The starting design is an antibody Fv directed at a ribosomal protein/NADH dehydrogenase domain-containing protein, which it meets mostly through its heavy chain.

Target: MPPSRRAASLQSVIAALETGAGARKLPKAIASLQLRVPRKFENKRDWYVVSTYARSFLRQELPRLVYHNPDLQVNVEHPDNAPPSMIVHFTNMPERTIIFGDKSSADITRELLAMAQHT

Starting design: VH: EVQLLESGGGLVQPGGSLRLSCAASGFGINLYYLSWVRQAPGKGLEWVSSIEVLLEFKYYADSVKGRFTISRDNSKNTLYLQMNSLRAEDTAVYYCARSLLPLDEGHNPMDVWGQGTTVTVSS VL: QAVLTQPASLSASPGASASLTCTLRSGISVGSYTIYWYQQKPGSPPQYLLRYYSDSDKQQGSGVPSRFSGSKDASANAGILLISGLQSEDEADYYCMIALGDAYVFGGGTKLTVL

Modelled complex:
Amino acid sequence: MPPSRRAASLQSVIAALETGAGARKLPKAIASLQLRVPRKFENKRDWYVVSTYARSFLRQELPRLVYHNPDLQVNVEHPDNAPPSMIVHFTNMPERTIIFGDKSSADITRELLAMAQHT
Amino acid sequence: EVQLLESGGGLVQPGGSLRLSCAASGFGINLYYLSWVRQAPGKGLEWVSSIEVLLEFKYYADSVKGRFTISRDNSKNTLYLQMNSLRAEDTAVYYCARSLLPLDEGHNPMDVWGQGTTVTVSS
Amino acid sequence: QAVLTQPASLSASPGASASLTCTLRSGISVGSYTIYWYQQKPGSPPQYLLRYYSDSDKQQGSGVPSRFSGSKDASANAGILLISGLQSEDEADYYCMIALGDAYVFGGGTKLTVL
């Protein structure tokens, strides 16, 4: 069966943002996130090349984080040749990087939140 | 009140450039698709470009790819369309429109539209 | 071949019904897509009317009268906008739209005249 092209209501989208692994406040020690989401330019189109798992994190958990952390700075770059990843910048310690690889969306989220809970 | 307000239209020569703005008020743009849709005089609607604001995933119609660049400034809650190498066929009213970003696969309708800004490309 | 094809014009009498079609290109099955409908009156931006995927998956836009409804005709590979009990204010241009991959595609529009 082909996937449904259903639109979600505003209320159902808000409800989905209020639950899930990323529906958490982060400590202020996390100053920003820098996302590397690879892209190719082909046939006058940009192609965003990410794994299914990384796509789920970016499309589901990251919006939840942004919703619950409105002051969080999120910067995105689209390199041609880099592993999909997230650099976590702290106010008071060296940056750390989560390489998405084949980690699940839940694992990426838990790894980020574990960093937040130490700070 | 939720509103979108386009600006920056005008008269420009072929080969010229123009930057359109779309200021959003009454909502923050981060969790939305924002789109540019144009309408040439006496013609129908044509989708031009969209951005998934949070991730800056950008999409373009074939007719404008390589000439137009969509962007946003979250601090100003504003969407932009940089139009380069303009042609007579780019003459149109340019609307910006909002769709909710679906968390699952899918697309939402364009539920809020601006009033449009007019671009005329003529010698 | 255009992705979405709409007749350029349609006329109907007040109180009658108008059936506006949106035919998908060969190779794109109407059964797989939500059909979005927009109304545009002269001098105004488009306004969202409704969407239809199936009888269990459809949505009326805010404030849109129930005399506007959507359906599909699978044998014609077409989405249908039905406007019953036509009023003079229904005289407008009507556009269908689908999301195709990462693009939105509009039909050419139908000018509905209420005579």

All structures and outcomes here are model predictions, plausible but untested by experiment. Numbering is sequential along each chain. Binder residues are marked heavy or light, and the others belong to the target.

In CDR-H2, heavy L54 and L55 rest on the helical residues L58, L62, P63 and V66. Heavy L55 and E56 make backbone hydrogen bonds to H78, and heavy F57 lies against Y48 and H78. Heavy L31 in CDR-H1 meets P63 and Y67, while heavy L100 and L103 in CDR-H3 cover L10, V13, A16, L17 and P63. Salt bridges join heavy E52 to R59, heavy E105 to R55, and light D102 to R45.

## Heavy L54F

The heavy L54F variant is predicted to leave this binder far less able to bind the target. The leucine fits against L62, P63 and V66, whereas with phenylalanine the binder cannot be placed reliably. The ring may be too bulky for this helical surface.

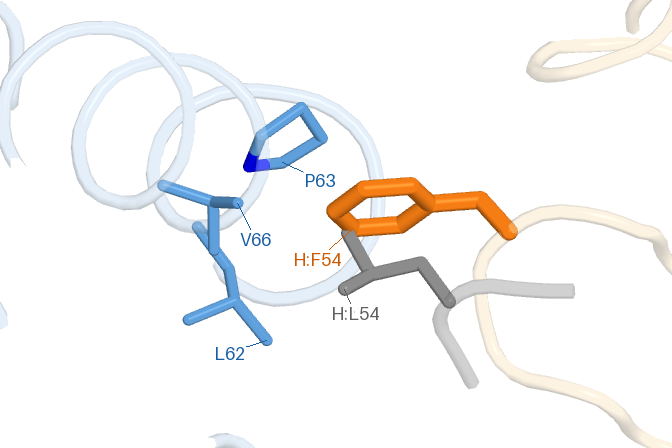
Heavy L54F, with the old side chain in gray, the new one in orange, and target L62, P63 and V66 in blue. These views use one predicted model apiece and draw its polar contacts as dashes; some don't hold up in repeat predictions, and the text doesn't count them.

## Heavy E52P

If the binder takes on heavy E52P, its engagement with the target is expected to be severely impaired. The glutamate pairs with R59, and no dependable structure of the complex emerges with proline. Besides removing the charge, proline constrains the backbone and could distort CDR-H2. The start remains the running best.

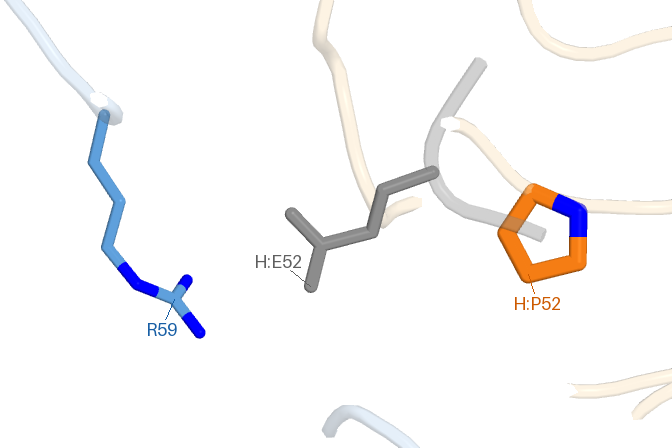
Heavy E52P beside target R59.

## Heavy E105D

For the heavy E105D variant, predicted binding improves, and the edit is carried forward. Both acids form a salt bridge from CDR-H3 to R55, so the contacts do not explain the gain. The shorter aspartate may give up less freedom of movement on pairing.

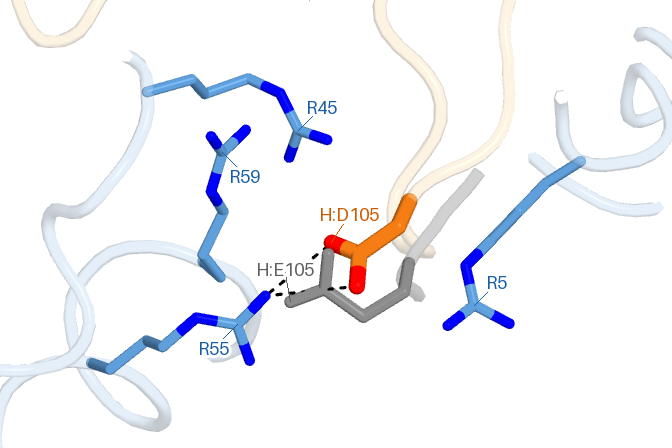
Heavy E105D with target R5, R45, R55 and R59.

## Heavy N30R

Heavy N30R is expected to render the binder more potent at binding than the running best. In CDR-H1, asparagine only grazes V66. Arginine lies against it and hydrogen bonds to the backbone of the loop residues P70 and L72. Its long reach and polar tip appear to outweigh the loss of the salt bridge between light D102 and R45. The running best becomes heavy N30R/E105D.

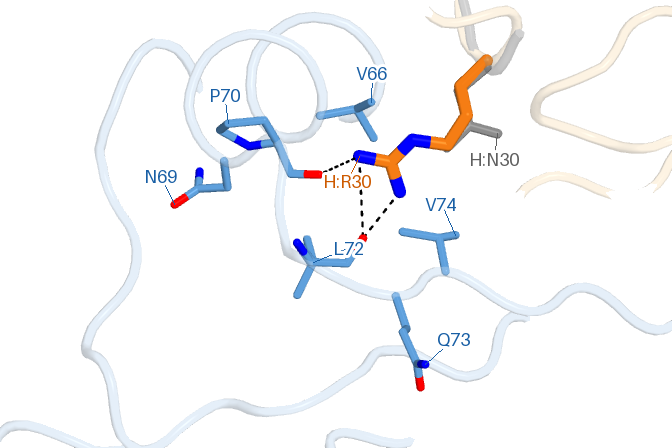
Heavy N30R near target V66, P70 and L72.

## Heavy E52L

Benchmarked against the running best, the heavy E52L variant ranks higher for predicted binding. Leucine trades the salt bridge with R59 for packing, presumably along the arginine's hydrocarbon stem. Elsewhere, heavy F57 regains contact with Y48, heavy K58 makes a backbone hydrogen bond to Y48, and heavy K65 in the framework bonds to the backbone of K44. Better seating of this whole stretch may account for the gain. The running best is now heavy N30R/E52L/E105D, which also shows the light D102 salt bridge.

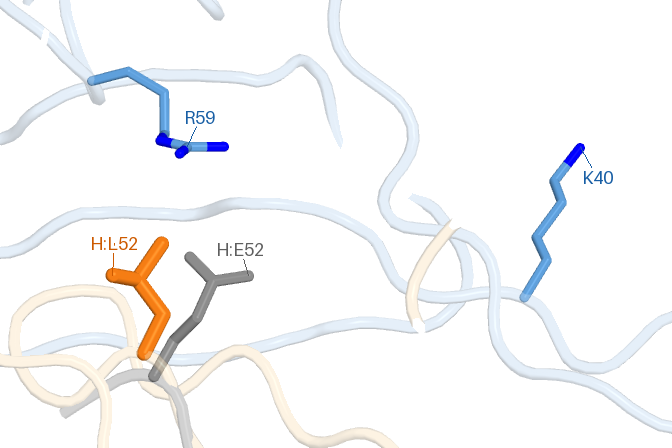
Heavy E52L with target K40 and R59.

## Heavy L31M

The heavy L31M variant is predicted to leave the binder less able to bind the target. Methionine keeps the leucine's contacts with P63, V66 and Y67 and also reaches L17. The contacts alone do not explain the decline, though ordering a more flexible side chain may be costly.

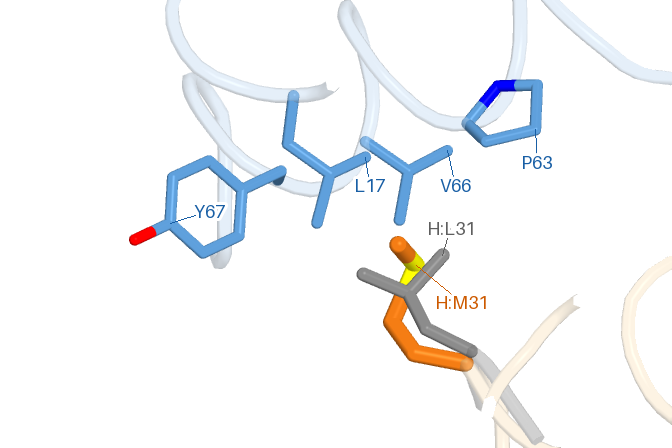
Heavy L31M among target L17, P63, V66 and Y67.

## Heavy L31I

If the binder takes on heavy L31I, its modelled engagement is impaired. Isoleucine retains V66 and Y67 but exchanges P63 for L17. Together with the methionine result, this suggests that leucine's shape matters beyond its hydrophobicity.

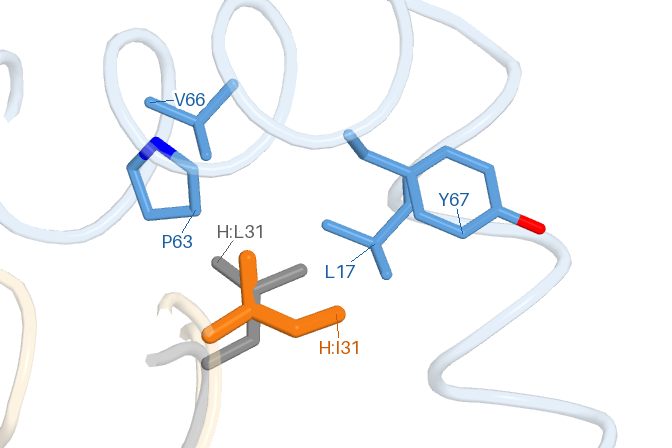
Heavy L31I among target L17, P63, V66 and Y67.

## Heavy R30L

For the heavy R30L variant, computed binding deteriorates. Leucine still meets V66, but its side chain cannot hydrogen bond to P70 or L72, and heavy L54 loses contact with V66. The arginine's value therefore seems to lie partly in its polar tip.

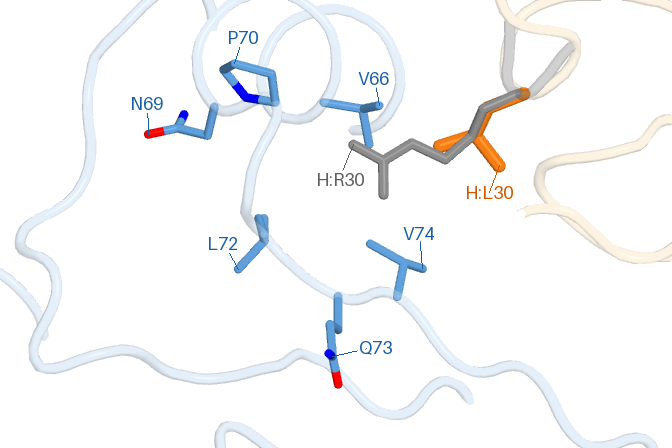
Heavy R30L near target V66, P70 and L72.

## Heavy L55D

Heavy L55D is expected to make the binder far less potent at binding than the running best. Leucine rests on L58 and makes a backbone hydrogen bond to H78, whereas aspartate finds no lasting partner. The binder shifts, picking up contacts with L17 and V76 but losing the loop bonds of heavy R30. A charge is probably poorly tolerated on this hydrophobic patch.

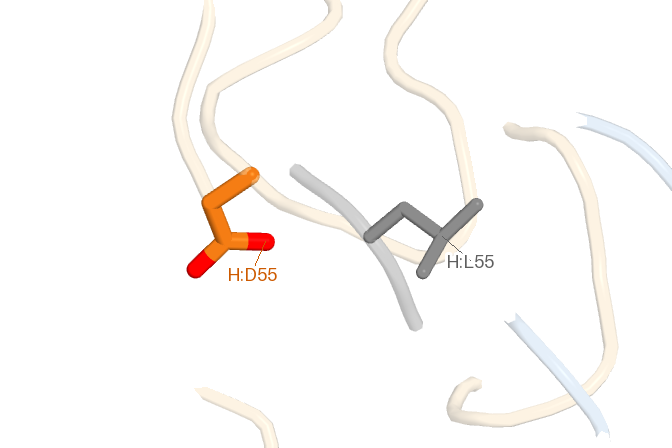
Heavy L55D, with the old binder laid onto the new pose and no target residue near enough to draw.

## Heavy L103H

Against the running best, the heavy L103H variant ranks lower for predicted binding. Leucine nestles against A16, L17 and P63 and makes a backbone hydrogen bond to Q60. Histidine merely brushes A16, suggesting that a flat, polar ring suits this nonpolar surface poorly.

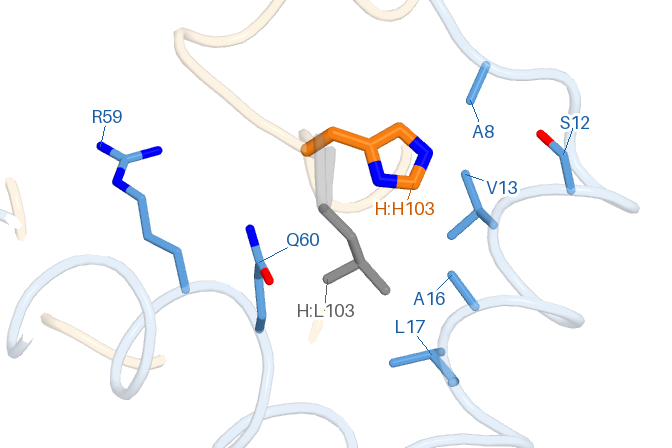
Heavy L103H with target residues including A16, L17 and Q60.

## Heavy F57Y

The heavy F57Y variant is predicted to leave the binder far less able to bind. Phenylalanine contacts V37, Y48 and H78. Tyrosine leaves Y48 for P38, R39 and F41, and hydrogen bonds to the P38 backbone. The hydrogen bonds of heavy K58 and K65 disappear, as does the light D102 salt bridge. Accommodating the hydroxyl apparently costs more than its new bond returns.

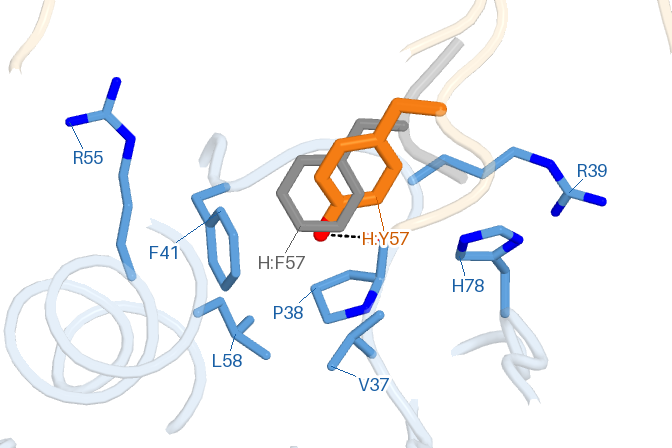
Heavy F57Y near target V37, P38, R39, F41 and H78.

## Heavy Y59M

With heavy Y59M, engagement with the target is expected to be impaired. This CDR-H2 tyrosine only skims Y48, and methionine makes no stable contact. Yet the binder moves, and heavy R30 leaves V66, P70 and L72 for Y67. The ring may support the binding geometry indirectly.

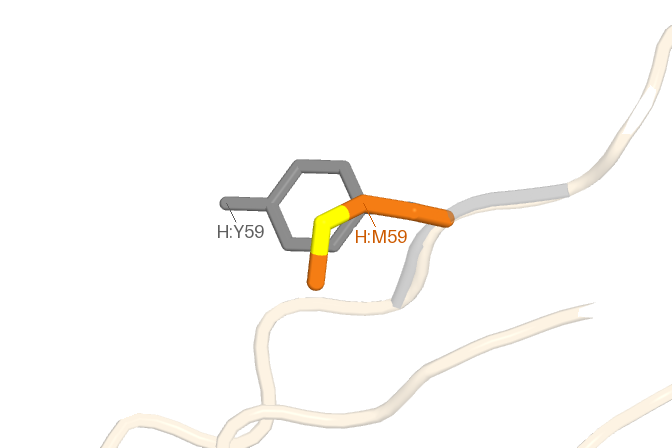
Heavy Y59M, with the old binder overlaid on the new pose and no target residue within drawing range.

## Heavy F57H

For the heavy F57H variant, modelled binding deteriorates. Histidine meets V76 in place of V37, Y48 and H78, and the binder shifts, again turning heavy R30 toward Y67. The smaller, more polar ring seems unable to hold the phenylalanine's site.

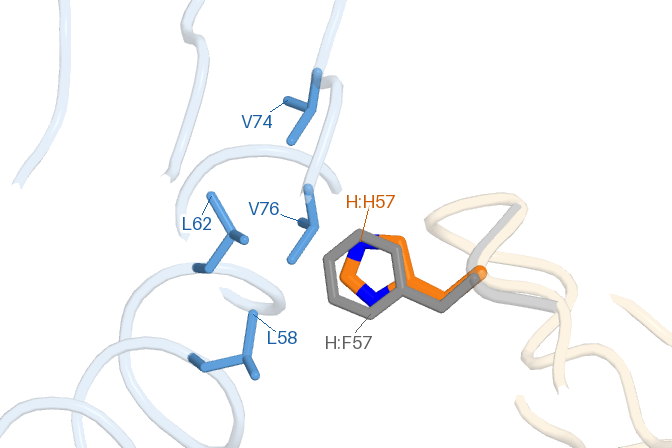
Heavy F57H near target L58, L62, V74 and V76, with the old binder laid onto the new pose.

## Heavy K58W

Heavy K58W is predicted to render the binder far less potent at binding than the running best. Tryptophan keeps the backbone hydrogen bond to Y48, adds another to R39, and leans on R39 and H78. However, heavy R30 loses its bond to P70, and heavy K65 its bond to K44. The bulky ring may gain local contacts at the expense of the wider fit.

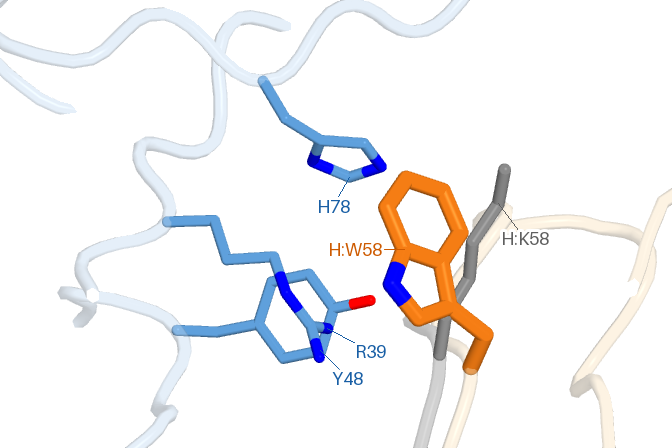
Heavy K58W with target R39, Y48 and H78.

## Heavy E56L

Compared with the running best, the heavy E56L variant ranks lower for computed binding. The backbone hydrogen bond to H78 is lost, leucine finds no steady contact, and the binder moves, taking heavy R30 off P70 and L72. Since the lost H78 bond involves the backbone, the side chain may act through the conformation of CDR-H2.

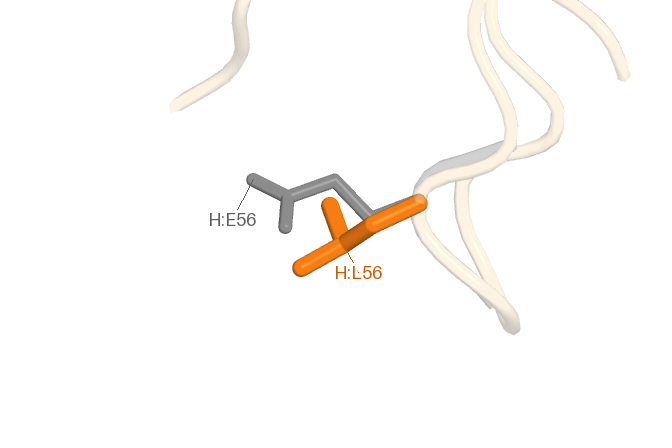
Heavy E56L, with the old binder superimposed on the new pose and no target residue close enough to show.

## Heavy L55I

The heavy L55I variant is predicted to leave the binder less able to bind. Isoleucine gives up L58 and H78 for L62, P63 and V66, the patch that heavy L54 covers in the running best. In the shifted complex, heavy L31 reaches L10, I14 and L17, while heavy R30 loses its loop bonds. Branching next to the backbone probably fits the original site poorly.

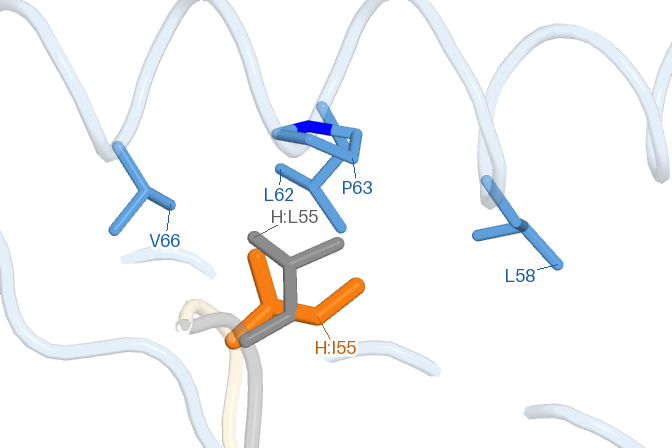
Heavy L55I near target L58, L62, P63 and V66, with the old binder laid onto the new pose.

## What this target wants

The best design overall is heavy N30R/E52L/E105D, which has a confidently modelled interface and is predicted to bind far better than the start.

Final design: VH: EVQLLESGGGLVQPGGSLRLSCAASGFGIRLYYLSWVRQAPGKGLEWVSSILVLLEFKYYADSVKGRFTISRDNSKNTLYLQMNSLRAEDTAVYYCARSLLPLDDGHNPMDVWGQGTTVTVSS VL: QAVLTQPASLSASPGASASLTCTLRSGISVGSYTIYWYQQKPGSPPQYLLRYYSDSDKQQGSGVPSRFSGSKDASANAGILLISGLQSEDEADYYCMIALGDAYVFGGGTKLTVL

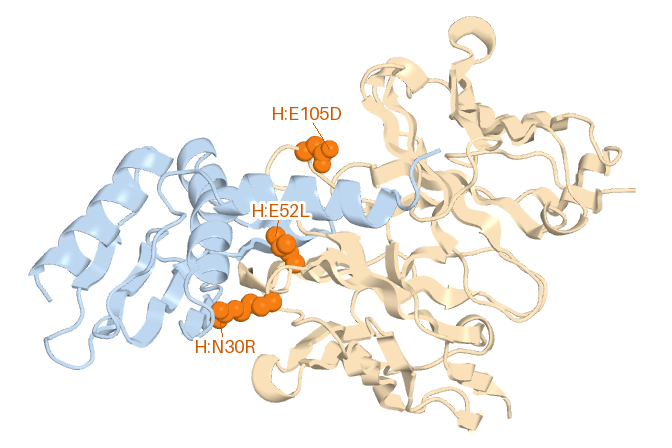
The final complex, with the target in pale blue, the binder in pale orange, and heavy N30R/E52L/E105D as orange spheres.

The predictions favor a core of leucines against the target's helices, at heavy 31, 54, 55 and 103, with phenylalanine at heavy 57 against V37, Y48 and H78. Around this core, they favor arginine at heavy 30 to reach the backbone of P70 and L72, and leucine over glutamate at heavy 52 beside R59. Aspartate is preferred at heavy 105, although its R55 salt bridge is not among the final design's contacts. Heavy E56, K58 and Y59 each fare better than the one replacement tried.

The predictions argue against proline at heavy 52, large rings at heavy 54 and 58, an acid at heavy 55, and polar rings at heavy 57 and 103. Even isoleucine is disfavored at heavy 31 and 55. Extra local contacts tend not to pay when they displace the hydrogen bonds made by heavy R30 and CDR-H2.